The target was bacterial NADH-quinone oxidoreductase subunit C.

Target sequence: MTADALLARVAALLPGATPLAGEVAHGQAAIVLERSALPAALQTLRDHPETRFEMLSDLTAVDYLGRTPRFEVVYQLYSLTLNHRLRVKVPVPEDDPIVPTATGVWKSANWAEREAWDMLGIRFAGHPDLRRILMYPEFEGYPLRKDYPLDKRQPLVPERDPVRQPWYPRRSGAA

Starting nanobody, numbered sequentially rather than by an antibody scheme: QVQLQESGGGLVQAGGSLRLSCAASGNLSSIILVGWYRQAPGKEREFVAAISSRGSTFYADSVKGRFTISRDNAKNTVYLQMNSLKPEDTAVYYCASYDYGYWGQGTQVTVSS

Structure prediction before any mutation:
């Protein structure tokens, strides 16, 4: 199935969640979905016999500083059975940085959503584990706010040393 | 460091209604996303509903159309209105801030048939 044929099929399968946009770039299909449509759309894309996206191969968040909406969450879906790929792009507003969780559809979304939360401050509504027991529990969740542009050096700089820091429940940032 | 405290649980007959409250110790408007989760004995904790500081709402499929989440920033409180209750809604209900990852002690909801 060509990427153009896949786009047409996906659009037909998601009539209640019509994509905001669709394109083929470099031979790969992509759609843009409103975040309110995401849970039903992802469930259909995994389960429907013609799509069968069994695998979430990547979930990333992108900061388009200067755009409205500012953020985008990108889901890279793969069907092992049908050997086709789809990108699902979800625009996320800066002043309401919330996306429904995909953890009910793919277990691999759990870790990727935690990373997007830690790196960009995007909350995933319905995520099963609200405790920030990620690799950087000692940092505040707000250093990636607009007043401090999203700076990869601050949350990913390896100054953390778990054996040197006391184990306390956090009361700020995430608590 | 805003803390959340649940209240309003109790015993109710199937088909009845109950309203849960989640009171914030500080400025609720500074919390971007507040959610309700529930856990029945022997089961995993599951998502129920969430509401953002901008009023966007999110619901689990199992409660859509029956439960309504709302927020009153003037009272620093998030509410969960639960209508058409079923025995399978029996659980401890927890209010949590996604910003802080804090879980309260919960409030028991018991729905009898």
């Amino acid at each position: 199935m060509t990427a153009d044929a896949l786009l047409a099929r996906v659009a037909a399968l998601l009539p209640g969640a019509t994509p905001l946009a669709g394109e083929v770039a470099h031979g790969q299909a992509a759609i843009v979905l409103e975040r309110s449509a995401l849970p039903a759309a992802l469930q259909t894309l995994r389960d429907h016999p013609e799509t069968r996206f069994e695998m979430l191969s990547d979930l990333t968040a992108v900061d388009y500083l200067g755009r409205t909406p500012r953020f985008e969450v990108v889901y890279q879906l793969y069907s092992l059975t049908l050997n086709h790929r789809l990108r699902v792009k979800v625009p996320v507003p800066e002043d309401d940085p919330i996306v429904p969780t995909a953890t009910g559809v793919w277990k691999s979304a759990n870790w990727a959503e935690r990373e997007a939360w830690d790196m960009l401050g995007i909350r995933f509504a319905g995520h099963p584990d609200l405790r920030r027991i990620l690799m950087y529990p000692e940092f505040e969740g707000y250093p990636l706010r607009k007043d401090y542009p999203l700076d990869k050096r601050q949350p990913l700089v390896p100054e953390r040393d778990p054996v040197r820091q006391p184990w306390y429940p956090r009361r700020s940032g995430a608590a | 460091q805003v803390q959340l405290q649940e209240s309003g649980g109790g015993l109710v007959q199937a088909g009845g209604s109950l309203r849960l409250s989640c009171a914030a110790s500080g400025n609720l408007s500074s919390i971007i996303l507040v959610g309700w989760y529930r856990q029945a004995p022997g089961k995993e904790r599951e998502f129920v509903a969430a509401i953002s500081s901008r009023g966007s709402t999110f619901y689990a499929d199992s409660v859509k159309g029956r439960f309504t989440i709302s927020r009153d920033n003037a009272k620093n409180t998030v509410y969960l209105q639960m209508n058409s209750l079923k025995p399978e809604d029996t659980a401890v209900y927890y209010c949590a801030s996604y910003d802080y990852g804090y879980w309260g002690q919960g409030t028991q909801v018991t729905v009898s048939s």

All structures and binding effects described here were predicted, and none were measured.

## Step 1: I32L

Introducing I32L into the binder's CDR1 increased its predicted affinity for the target. Ile32 had rested against the target's Pro97, Ile98 and Arg123, whereas leucine kept only Pro97 and Arg123. Elsewhere, binder Ser56 gained a hydrogen bond to target Arg35, so moving the side chain's branch point may have helped indirectly. This design became the current lead.

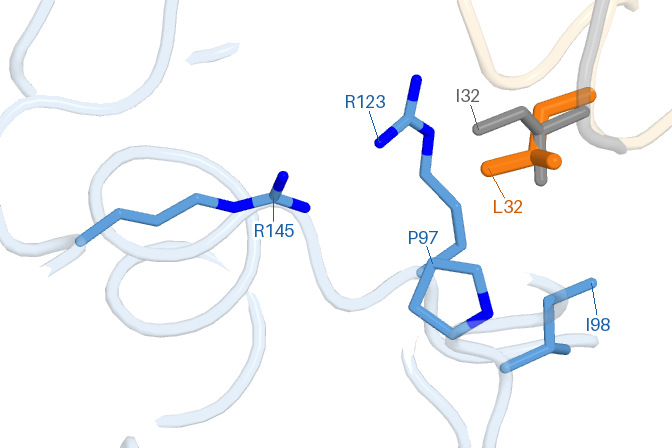
I32L near target Pro97, Ile98 and Arg123, with the old side chain gray, the new one orange and target residues blue. These views use one predicted model apiece and draw its polar contacts as dashes; the discussion ignores those that don't recur across predictions.

## Step 2: S52N

S52N, in CDR2, was likely a major setback. Ser52 had hydrogen-bonded to target Asp96, but with asparagine no reliable binding arrangement emerged. Asparagine can also donate hydrogen bonds, which suggested that polarity alone was not enough.

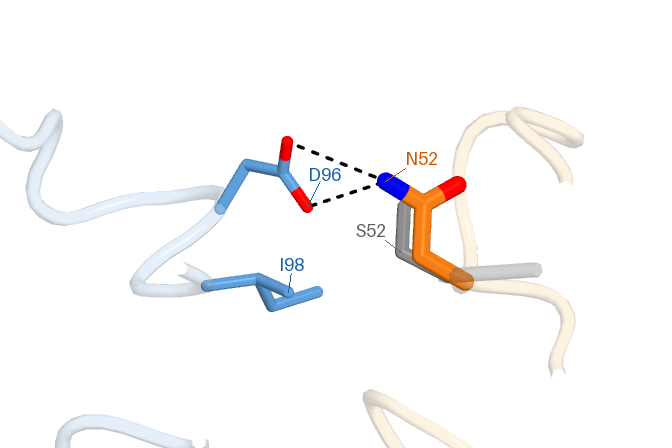
S52N near target Asp96 and Ile98.

## Step 3: S52Y

With S52Y applied, binding was expected to weaken sharply. The complex again could not be modelled with confidence. Tyrosine has a hydroxyl, but carries it beyond a bulky ring, probably too far out to replace serine's bond to target Asp96.

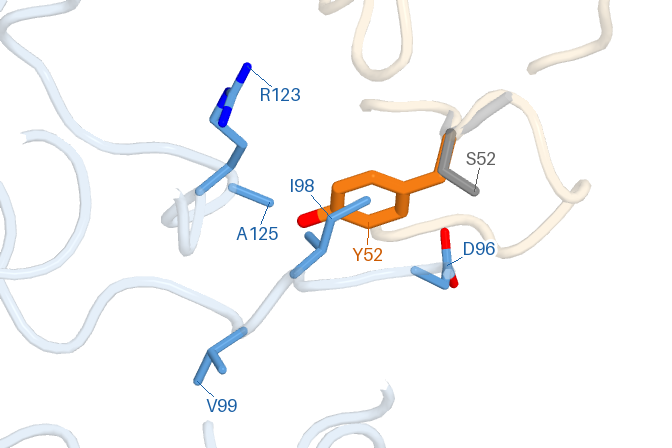
S52Y laid onto the earlier design's pose, near target Asp96, Ile98 and Arg123.

## Step 4: L32D

Introducing L32D lowered the predicted affinity. Aspartate formed a salt bridge with target Arg123 but gave up leucine's packing against that residue and Pro97. Charged groups are costly to strip of water, and the new pairing apparently did not repay the loss.

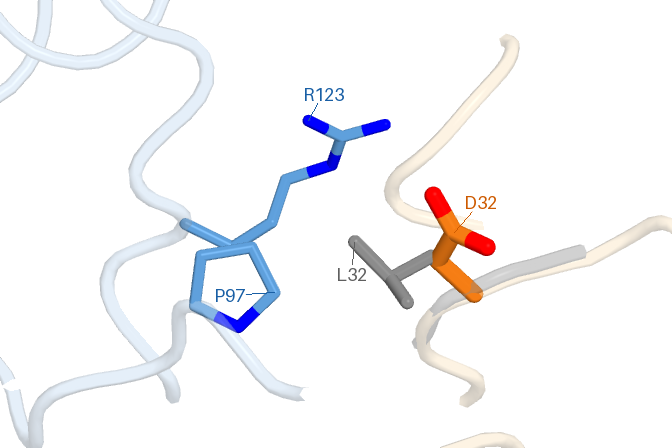
L32D near target Pro97 and Arg123.

## Step 5: L33I

L33I, in CDR1, was predicted to be a large step backward. Leu33 had nestled against target Ile98, Arg123 and Ala125, and the variant had no dependable placement on the target. The two residues are equal in size, so isoleucine's branching next to the backbone may have been the difficulty.

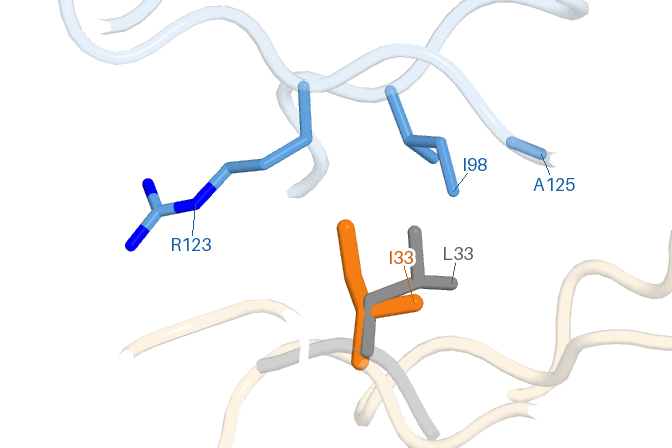
L33I near target Ile98, Arg123 and Ala125.

## Step 6: S52I

When S52I was applied, modelled binding became much weaker. Isoleucine added bulk and removed the hydroxyl that had bonded to target Asp96, and no convincing complex resulted.

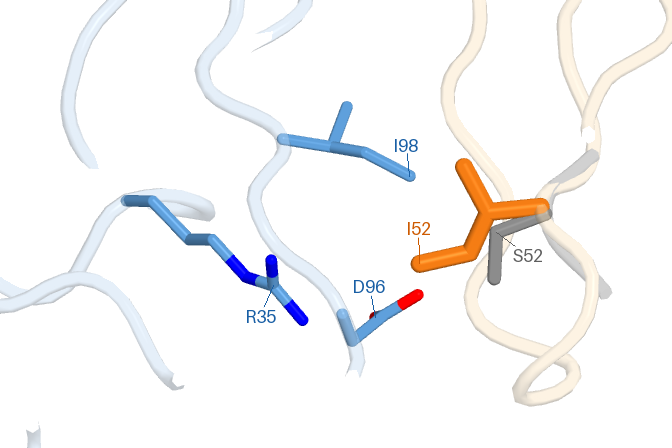
S52I laid onto the earlier design's pose, near target Arg35, Asp96 and Ile98.

## Step 7: Y98Q

Introducing Y98Q into CDR3 raised the predicted affinity. Tyrosine had contacted target Ala125 and Leu130 and hydrogen-bonded to the backbone of Gly126. Glutamine kept Leu130, reached Trp117 and bonded to the backbone of Asp129 instead. Binder Ser52 also gained contact with target Ile98, and binder Ala96 with target Leu130. The slimmer, flexible side chain may have let the surfaces settle closer. This design, carrying I32L and Y98Q, became the current lead.

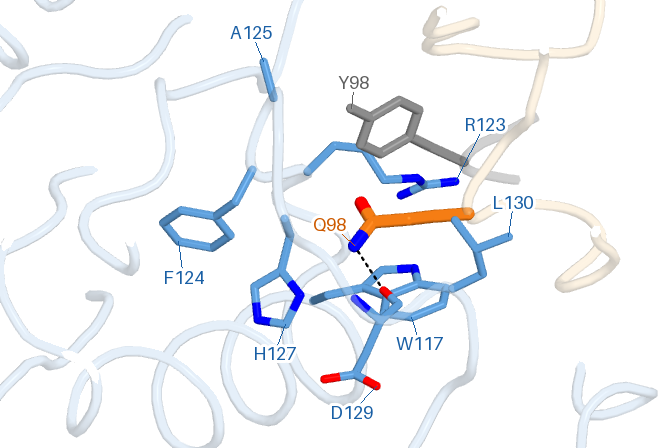
Y98Q near target Trp117, Ala125, Asp129 and Leu130.

## Step 8: L32K

L32K was likely a setback. In the current lead, Leu32 leaned only on target Arg123. Lysine kept that contact, but binder Gln98 lost its bond to the target's Asp129 backbone. Placing a positive charge beside arginine may have unsettled the fit.

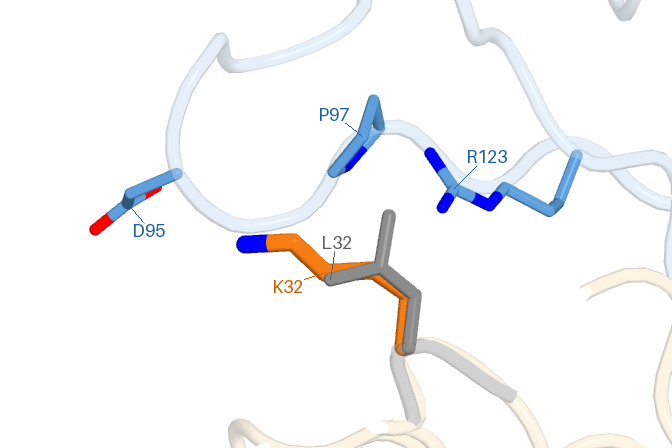
L32K near target Asp95, Pro97 and Arg123.

## Step 9: S56F

With S56F in CDR2, the hold on the target was expected to weaken greatly. Ser56 had hydrogen-bonded to both target Arg35 and Asp96. Phenylalanine's large nonpolar ring could supply neither bond, a plausible reason why the variant could not be placed reliably.

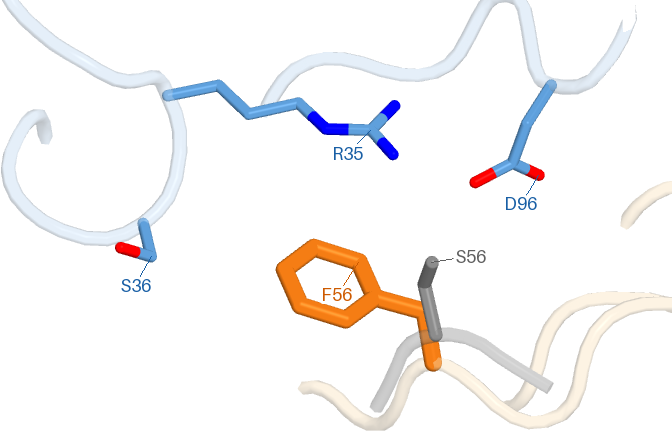
S56F near target Arg35, Ser36 and Asp96.

## Step 10: Q98A

Introducing Q98A cut the predicted affinity substantially. Alanine still touched target Trp117 and Leu130 but lost the bond to the Asp129 backbone. The binder shifted, its Leu32 meeting target Ile98 while its Ala96 left target Leu130. Glutamine's advantage over tyrosine therefore seemed to involve its reach and amide group, beyond simply being smaller.

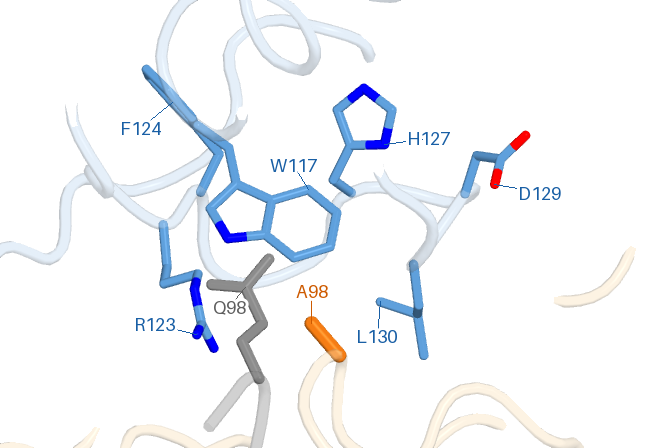
Q98A near target Trp117, Asp129 and Leu130.

## Step 11: G101D

G101D, in CDR3, was probably a change for the worse. Gly101 had only grazed target Leu130 and Arg131. Aspartate lay against Arg131 without forming a salt bridge, while binder Ala96 lost target Leu130 and binder Gln98 lost its bond to target Asp129. Glycine permits backbone shapes that other residues resist, and the loop may have needed one.

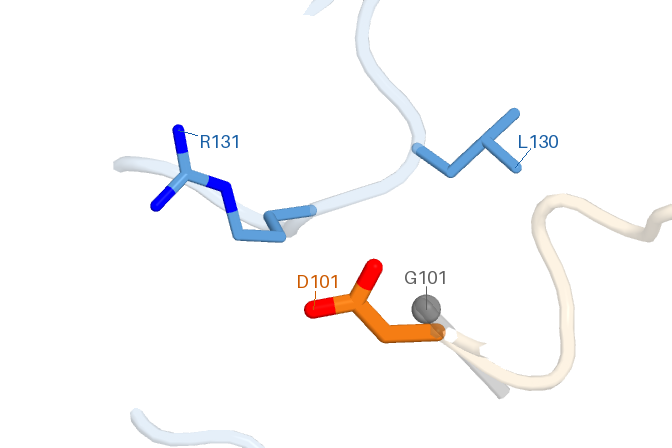
G101D near target Leu130 and Arg131.

## Step 12: G101W

When G101W was applied, predicted binding fell steeply. Tryptophan also met target Arg131, at the cost of the same two contacts and Gln98's packing against target Trp117. A larger side chain seemed to disturb more of CDR3.

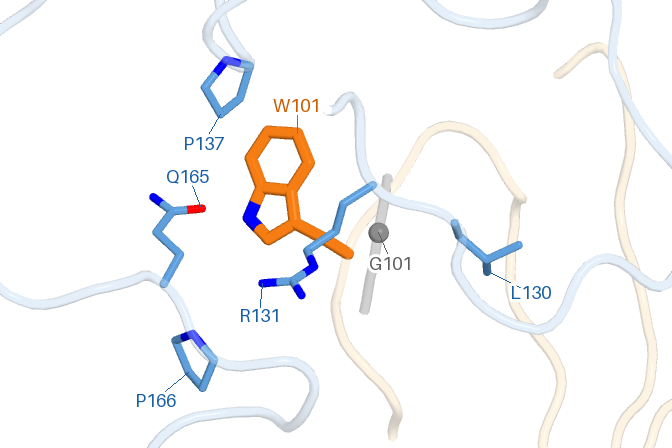
G101W near target Leu130, Arg131 and Pro137.

## Step 13: L33I

Introducing L33I, this time alongside Gln98, reduced the predicted affinity. Isoleucine kept leucine's contacts with target Ile98 and Ala125 and added Arg123, while binder Phe58 reached target Arg35. However, binder Gln98 moved its hydrogen bond from the target's Asp129 backbone to that of Phe124. The penalty was milder than in step 5, showing that a swap's predicted effect can depend on the surrounding sequence.

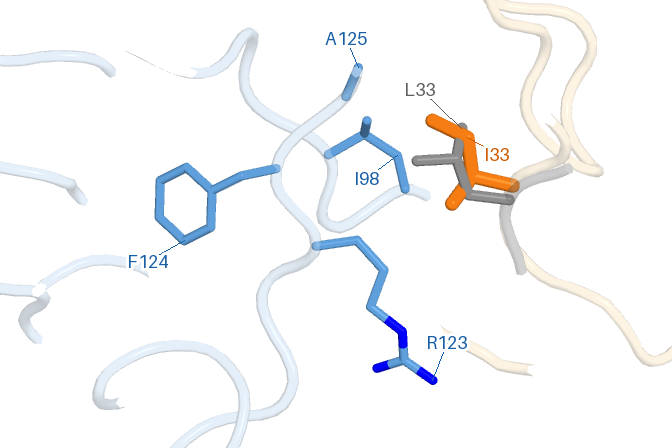
L33I near target Ile98, Arg123, Phe124 and Ala125.

## Step 14: S97L

S97L, in CDR3, was likely a severe setback. Ser97 had brushed target Leu130, and leucine found no lasting partner. The binder shifted, bringing its Leu32 to target Ile98, while its Ser52, Ala96 and Gln98 lost contact with target Ile98, Leu130 and Trp117, respectively. The added bulk may have reshaped the loop.

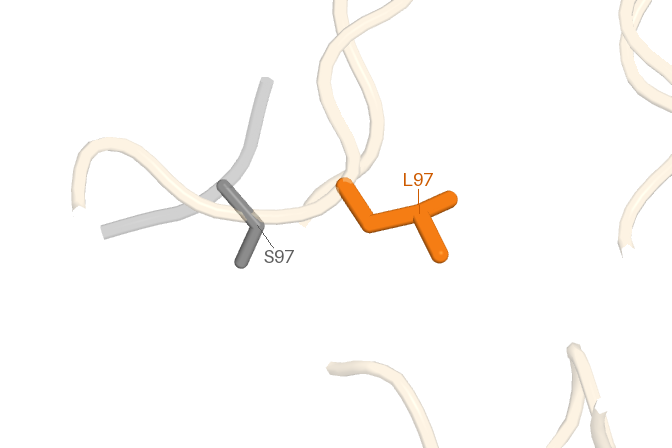
S97L, with no target residue close enough to be drawn.

## Step 15: F58I

With F58I in CDR2, binding was expected to weaken markedly. Phenylalanine had spanned target Ile98, Pro100 and Ala125, but isoleucine reached only the last two. Binder Ser56 also lost its bond to target Arg35. This nonpolar patch seemed to need the ring's breadth.

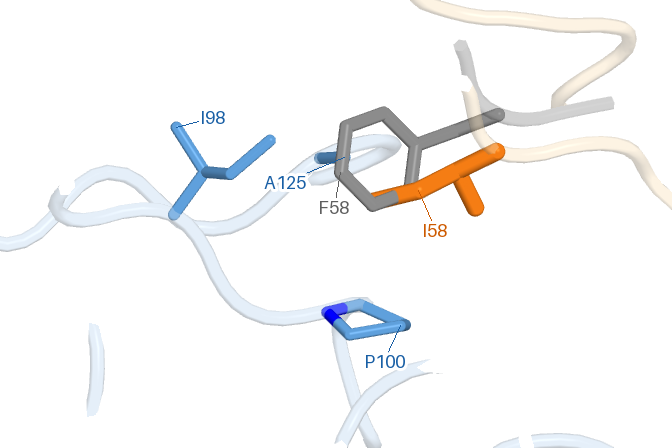
F58I near target Ile98, Pro100 and Ala125.

## Step 16: R54E

Introducing R54E into CDR2 decreased the predicted affinity. Arginine had lain against target Asp95 and Asp96, forming a salt bridge with Asp95. Glutamate still touched Asp96 but put a negative charge near Asp95, probably turning attraction into repulsion.

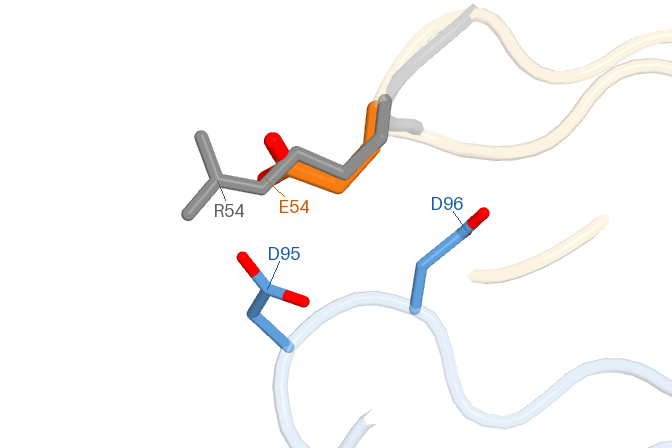
R54E near target Asp95 and Asp96.

## Step 17: S52K

S52K was predicted to be a heavy loss. Serine had bonded to target Asp96 and touched Ile98, whereas lysine yielded no trustworthy complex despite its complementary charge. Every replacement tried here was larger than serine, which pointed to a tight space.

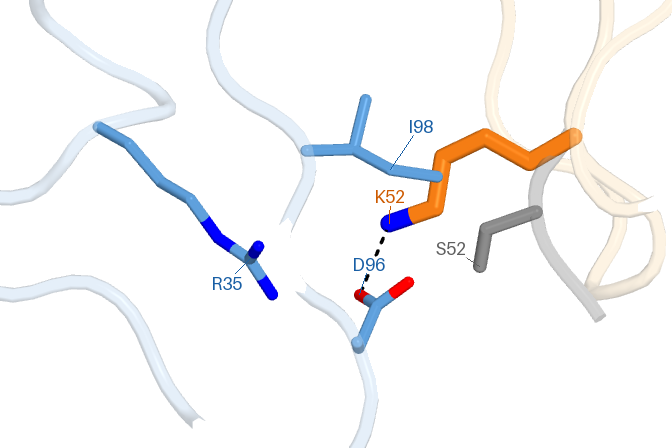
S52K near target Arg35, Asp96 and Ile98.

## Step 18: L32M

When L32M was applied, predicted binding stayed about the same. Methionine kept leucine's contact with target Arg123 and added Pro97, apparently serving as a comparable nonpolar side chain. The current lead kept its leucine.

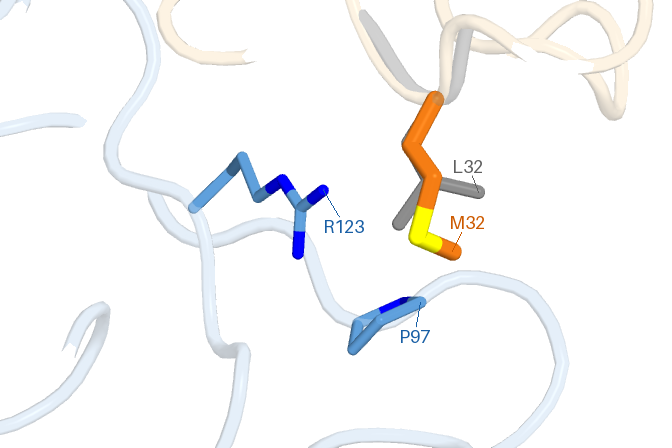
L32M near target Pro97 and Arg123.

## The resulting design

The best design carried I32L and Y98Q. It was predicted to bind far better than the starting nanobody, although its interface was modelled with only moderate confidence.

Final sequence: QVQLQESGGGLVQAGGSLRLSCAASGNLSSILLVGWYRQAPGKEREFVAAISSRGSTFYADSVKGRFTISRDNAKNTVYLQMNSLKPEDTAVYYCASQDYGYWGQGTQVTVSS

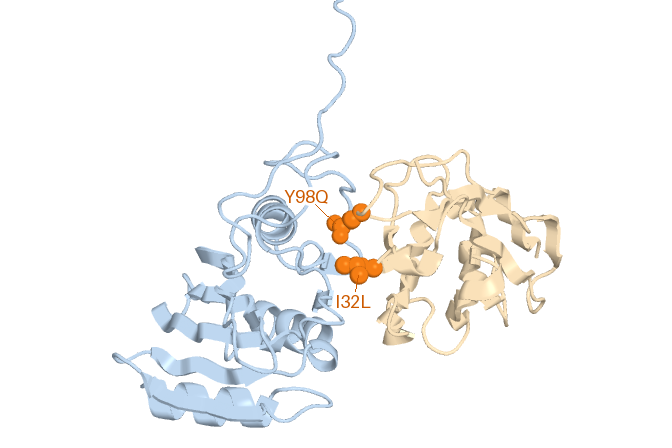
The whole final complex, with the target pale blue, the binder pale orange and the side chains that differ from the start as orange spheres.

## What the predictions favored

At the target's acidic Asp95–Asp96 loop, the predictions favored small hydrogen-bonding serines at binder positions 52 and 56, the latter also reaching target Arg35, and a positive arginine at 54. Over target Ile98, Pro100 and Ala125, they favored the aromatic Phe58, with Leu33 sharing Ile98 and Ala125. Beside target Arg123, position 32 did best with leucine or methionine.

Around target Trp117 and Leu130, they favored glutamine at binder position 98, bonded to the Asp129 backbone and flanked by the small Ser97 and Gly101. The binder's Tyr37, Phe47 and Trp103 contacted the target's Gly126–Leu130 loop, and its Asp99 formed a salt bridge with target Arg123, but these positions were never varied.

The predictions argued against bulk at binder positions 52, 56, 97 and 101, charge at 32, an acid at 54 or 101, isoleucine at 33 or 58, and shortening Gln98 to alanine. An added contact generally did not help when it came at the expense of those already holding CDR3 against the target.